# Reshaping a minibinder against archaeal NusA

The target is the probable transcription termination protein NusA from Archaea, possibly a single domain of it: MKITLSHEEMHYIALAEDVTGAPIIDCIEMEDRITYIVEKGKLGKAIGKNAKNIKTLEKMLRKEVKFVEYDKDKKSFITNLFKPYKLDEVVVMEGDEGTIVNVTITQDDKGKAIGKNGRNINILREIAKRHHDIIKLKIL

The starting design is a minibinder of 64 residues: GLTPAQQRLAEEIAAFLREEGVERLDDEEVFQRFLARFGDRGSLAELYRLFVAAVERVRREAAQ

The site centres on a target helix bearing H7, M10, H11, I13, A14, E17 and D18, joined by loop residues T4, L5, S6 and I24 and strand residue I25. All structures and outcomes here come from computation, not experiment. Each mutant is made from, and compared with, the best design so far, called the baseline.

## 1. F51A

How does F51A, in the binder's third helix, affect recognition of the target, given a starting design too uncertainly placed to assign contacts?

Predicted recognition suffers. The mutant has no reliable placement either, so contacts cannot explain the decline.

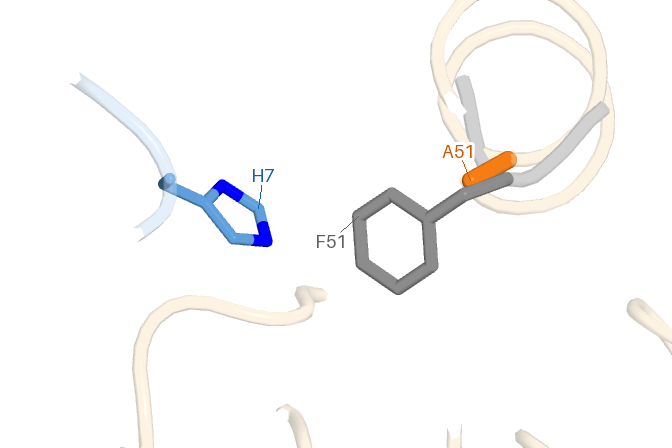
F51A near target H7, with the old side chain in gray, the new one in orange and target residues in blue. In every panel, a dashed line is a polar contact in that particular model; the text follows the consensus of the predictions, so the two can differ.

## 2. E28S

What does E28S do to binding by removing a negative charge, with no known partner, from the binder's second helix?

It is predicted to impair binding. How the proteins meet remains unresolved, and so does the cause.

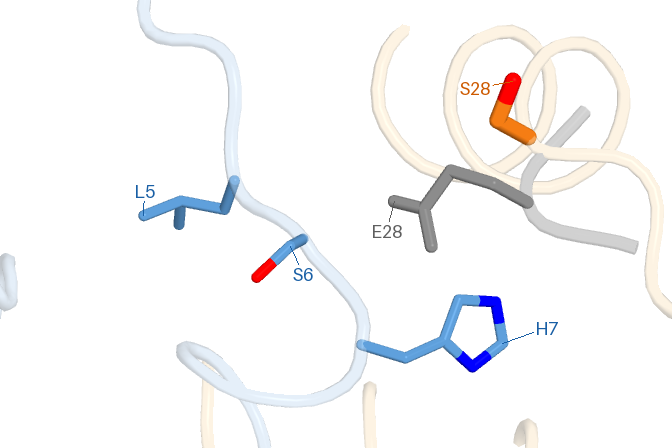
E28S with target L5, S6 and H7.

## 3. E28D, L35F and Y48R

Do E28D and L35F in the second helix, with Y48R in the third, all at positions without established contacts, count as a gain, a loss or neutral for binding?

A predicted loss. No dependable arrangement emerges, and no single substitution can be blamed.

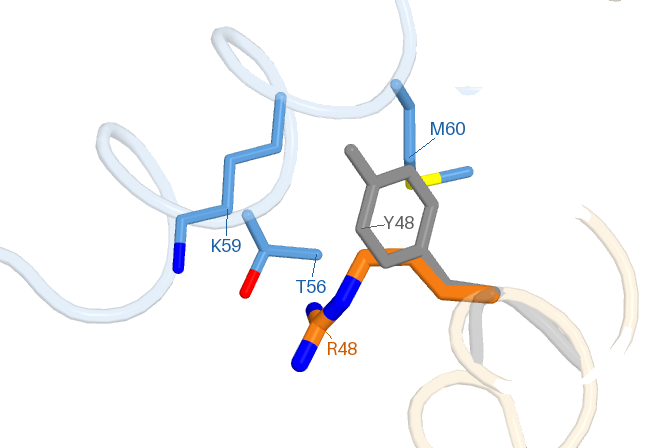
Y48R with target T56, K59 and M60, the old binder superimposed on the new pose.

## 4. F31Y, Y48F and F51M

Do F31Y, Y48F and F51M, which replace three aromatic residues with unknown partners in the second and third helices, disrupt association?

Yes, modelled association is disrupted. The binder's position is still uncertain, leaving the reason open.

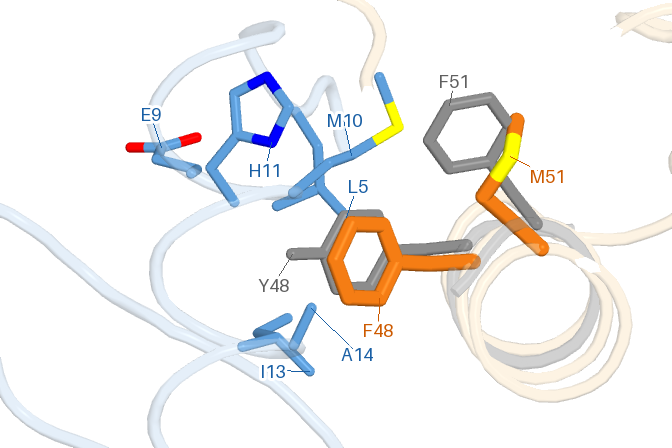
Y48F and F51M with target L5, E9, M10, H11, I13 and A14, the old binder overlaid on the new pose.

## 5. Y48F

How is recognition affected by Y48F alone, which takes the hydroxyl off a tyrosine with no assigned contacts?

Recognition is expected to suffer. The hydroxyl may be useful, but without a trustworthy complex it cannot be tied to any target residue.

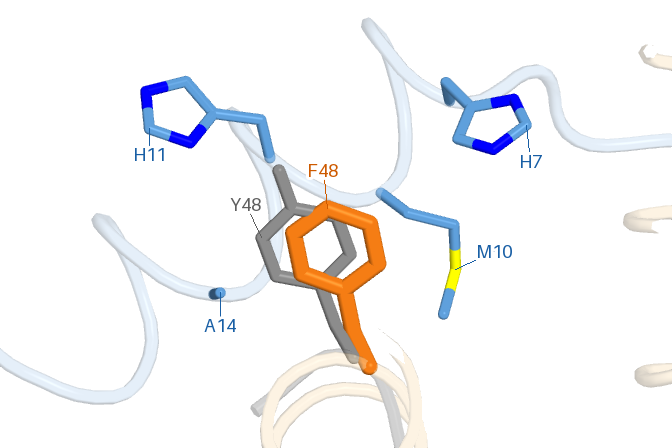
Y48F with target H7, M10, H11 and A14.

## 6. E28Y, S43Y and R49N

What happens to binding with E28Y and R49N in the helices and S43Y in a loop, none of these positions having a defined partner?

Together they impair computed binding. The mutant finds no convincing orientation, and the three effects cannot be separated.

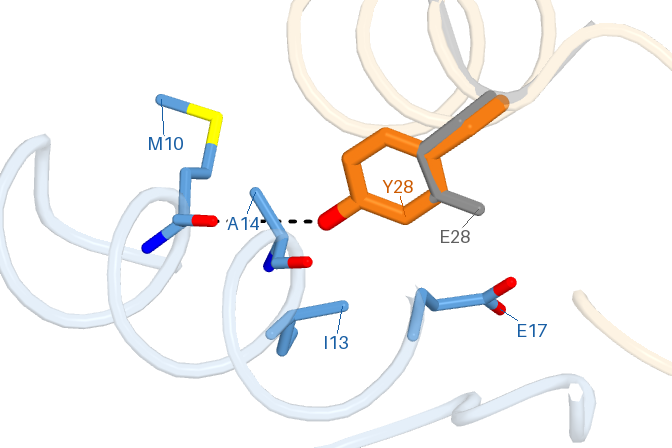
E28Y with target M10, I13, A14 and E17, the old binder superimposed on the new pose.

## 7. Q32E, A45M and F51M

Is combining Q32E, A45M and F51M, at helical positions whose contacts are undetermined, a gain, a loss or neutral?

A loss in predicted binding, again with no reliable interface to interpret. The starting design remains the baseline.

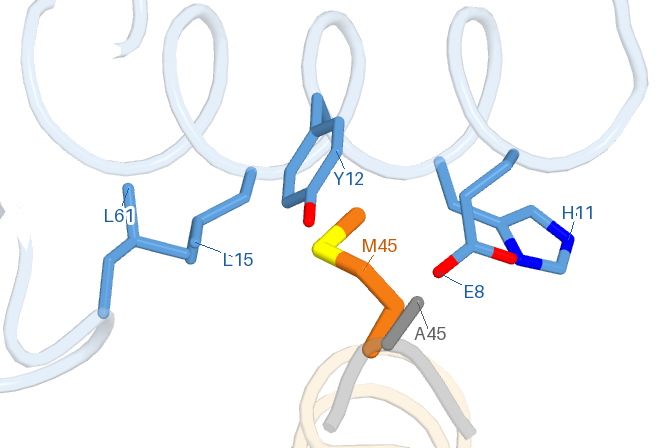
A45M with target E8, H11, Y12, L15 and L61, the old binder overlaid on the new pose.

## 8. L44K

Does L44K, which puts lysine in place of a leucine with no established contacts at the start of the third helix, disrupt association?

No, predicted association is greatly promoted, and this mutant becomes the baseline. The binder now takes a definite position. Its K44 lies against target L5, M10, I13 and E17, hydrogen bonds to the backbone of target I24, and uses its own backbone to bond to E17.

Lysine probably suits this spot because its hydrocarbon stem can cover a nonpolar patch while its amino tip reaches a backbone carbonyl. Leucine's side chain offers only the hydrocarbon.

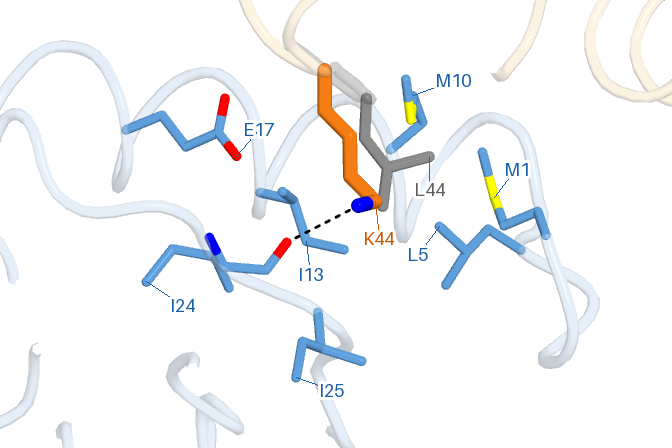
L44K with target M1, L5, M10, I13, E17, I24 and I25.

## 9. F31M

How does F31M affect recognition, when the ring it removes from the second helix rests against target S6, H7 and M10?

Predicted recognition improves, and M31 is carried forward. It keeps the contacts with H7 and M10 but leaves S6. Target H7 also changes partners: it gains a hydrogen bond with the backbone of binder D27 and contact with E28 and F51, while losing its hydrogen bond and packing with Y48. A slimmer, flexible side chain may let H7 settle closer to the binder's loop.

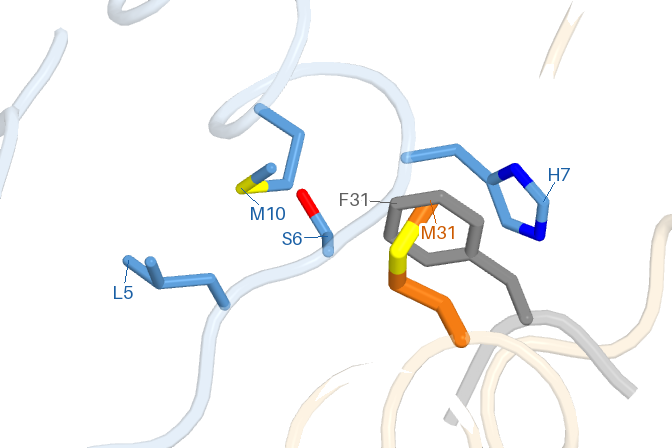
F31M with target L5, S6, H7 and M10.

## 10. R49M

What does R49M do to binding, given that this third-helix arginine forms a salt bridge with target D18?

It is expected to impair binding, so R49 stays. Methionine makes no lasting contact with the target. It is long but uncharged, and the missing attraction to the aspartate is the likely cost.

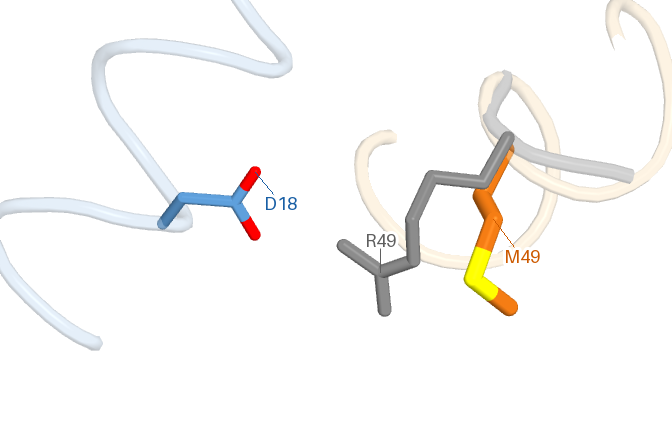
R49M with target D18.

## 11. L35A

Is L35A, which shortens a second-helix leucine nestled against target L5 and M10, a gain, a loss or neutral?

A large loss in predicted binding. The binder can no longer be placed reliably. Alanine is presumably too short to reach this nonpolar patch, suggesting that L35 is an anchor.

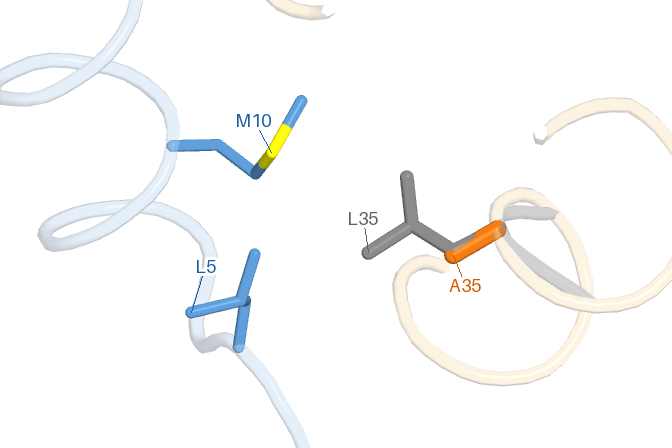
L35A with target L5 and M10, the mutant superimposed on the earlier design's pose.

## 12. L25S

Does L25S disrupt association, when the binder's loop residue L25 only grazes target H7?

Yes, association is predicted to be disrupted. S25 has no consistent target contact. Target H7 loses its bond to the binder's D27 backbone and its contact with F51, meeting Y48 instead, while binder L35 parts from target L5. The leucine may act indirectly, holding the loop in a shape that receives H7.

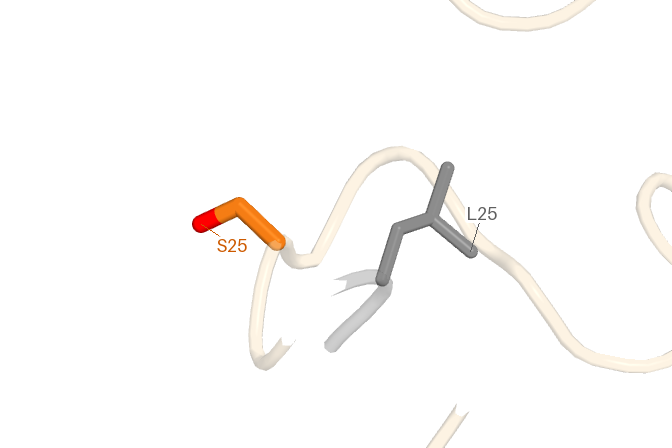
L25S, with no target residue near enough to be drawn.

## 13. K44P

What is the effect of K44P on recognition, given that the lysine touches target L5, M10 and I13 and hydrogen bonds to E17 and the I24 backbone?

Modelled recognition suffers badly. Proline retains the nonpolar contacts but neither hydrogen bond. Binder A45 now touches E17 without its backbone bond, and target H7 trades its D27 bond and E28 contact for contact with Y48. Proline lacks both a backbone NH and an amino tip, so nonpolar contact alone appears insufficient here.

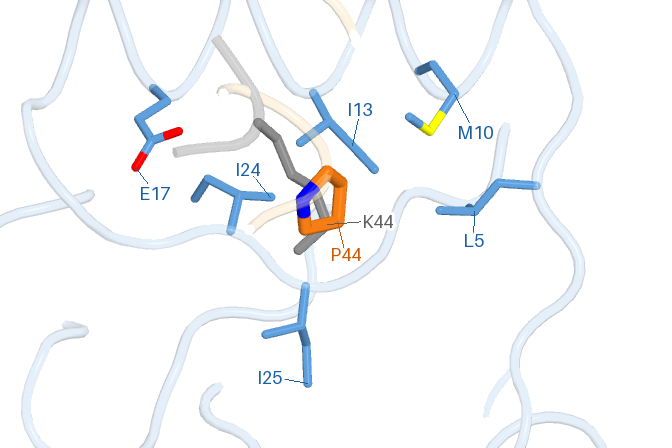
K44P with target L5, M10, I13, E17, I24 and I25.

## 14. Q6E, E46K and V55A

What do Q6E in the binder's first helix and E46K and V55A in its third do to binding, when none of the old residues steadily touches the target?

They enhance predicted binding, and all three join the baseline. The new residues also stay off the target, but the binder's L25 backbone gains a hydrogen bond to target H7, while E28 stops packing against that histidine. A change in helix packing or charge balance could be responsible, though no single substitution can be credited.

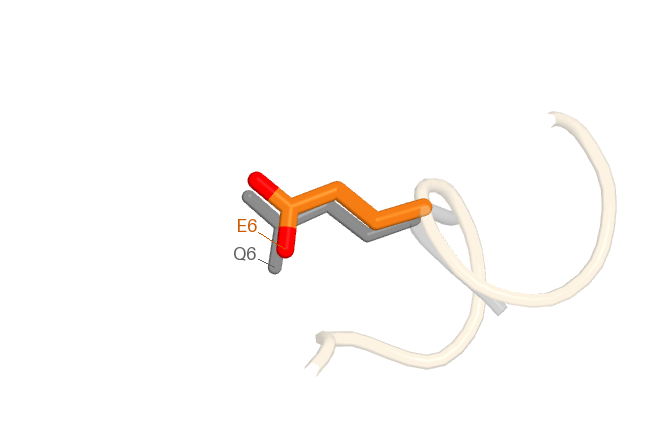
Q6E, with no target residue close enough to appear.

## 15. M31F

Is M31F, which restores the original ring where methionine touches target H7 and M10, a gain, a loss or neutral?

A large loss in computed binding. Phenylalanine touches both residues and adds target S6, binder Q32 bonds to the target's L5 backbone, and Y48 meets H7. However, the backbones of binder L25, D26 and D27 all lose their hydrogen bonds to H7. The rigid ring probably keeps H7 from the loop, a cost the added contacts do not repay.

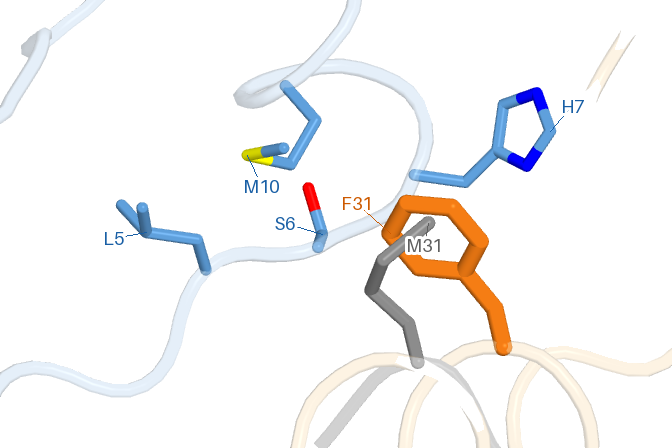
M31F with target L5, S6, H7 and M10.

## 16. F51Y

Does F51Y disrupt association by adding a hydroxyl to a third-helix ring that leans on target H7?

Yes, predicted association is weakened. Tyrosine still touches H7, so the contacts do not explain the result. The hydroxyl may be partly buried without a partner.

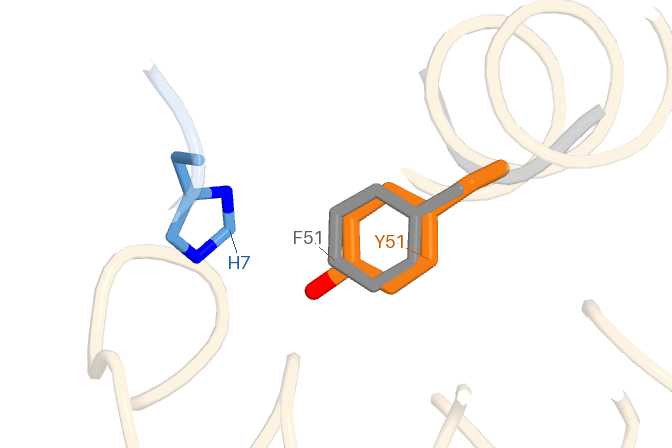
F51Y with target H7.

## 17. Y48I

How does recognition respond to Y48I, when the binder's tyrosine lies across target M10, H11 and A14?

Predicted recognition suffers severely, and the binder's placement becomes uncertain. A short, branched isoleucine probably cannot cover the target helix as a broad ring does. Phenylalanine also fares worse in the starting design, hinting that the ring is only part of tyrosine's value.

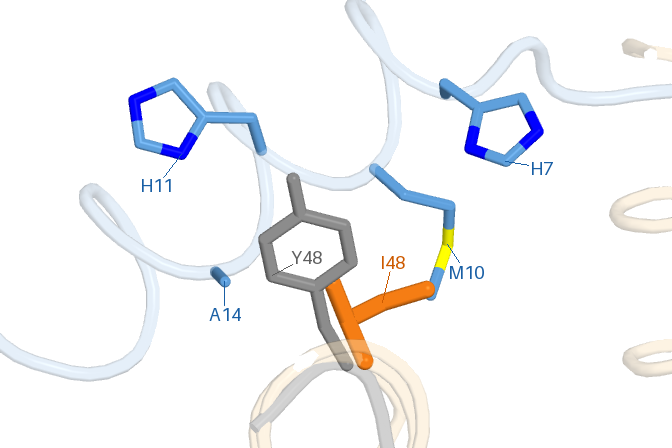
Y48I with target H7, M10, H11 and A14, the mutant overlaid on the earlier design's pose.

## 18. A45F

What does A45F do to binding, when the binder's alanine sits against target A14 and bonds through its backbone to E17?

It greatly impairs predicted binding. F45 keeps both interactions and reaches target D18, and binder Q32 gains a hydrogen bond to the target's L5 backbone. These contacts do not account for the drop. The ring may crowd a tight junction between helices or screen the charged D18 from water.

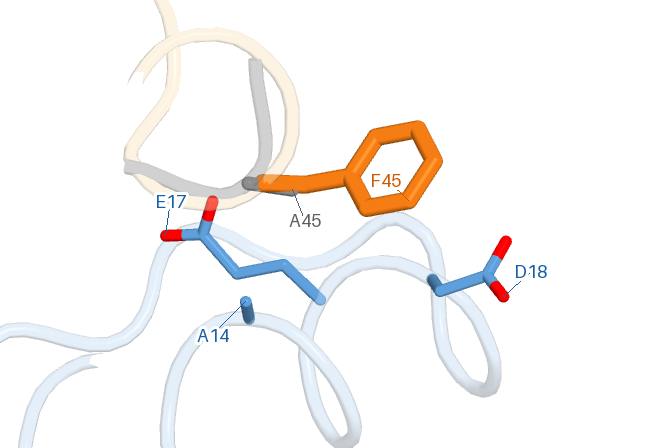
A45F with target A14, E17 and D18.

## Which design comes out best?

The design from mutant 14, carrying Q6E, F31M, L44K, E46K and V55A, ranks far above the start and has a confidently predicted interface.

Its sequence is: GLTPAEQRLAEEIAAFLREEGVERLDDEEVMQRFLARFGDRGSKAKLYRLFVAAAERVRREAAQ

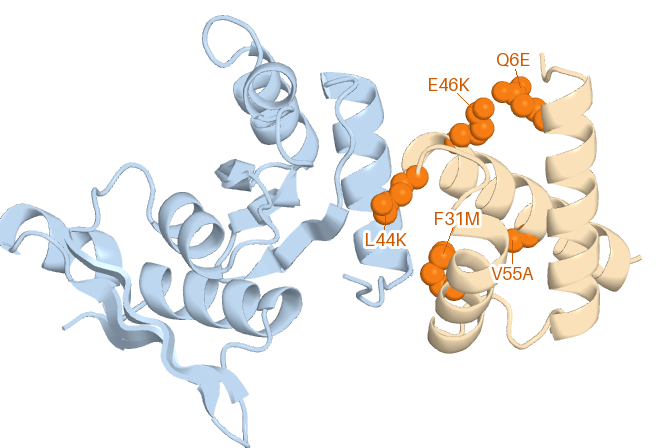
The whole final complex, with the target in pale blue, the binder in pale orange and side chains that differ from the start as orange spheres.

## What does this target want from a binder?

The predictions favor covering the target's nonpolar L5, M10, I13 and A14 while satisfying the polar groups around them. On the binder, that means lysine at 44, which combines packing with hydrogen bonds to target E17 and I24, along with leucine at 35, tyrosine at 48 and a small alanine at 45. Arginine is preferred to methionine at 49, although its salt bridge to target D18 is not among the final contacts.

They also favor seating target H7 against the backbone of binder residues 25 to 27, with flexible methionine at 31, phenylalanine at 51 and leucine at 25 apparently supporting that fit. Binder E28 and Q32 line the edge at target S6 and T4.

They disfavor proline at 44, phenylalanine at 31 or 45, smaller replacements at 25, 35 or 48, and an added hydroxyl at 51. In these models, extra contacts are a poor trade for the hydrogen bonds around target H7 and E17.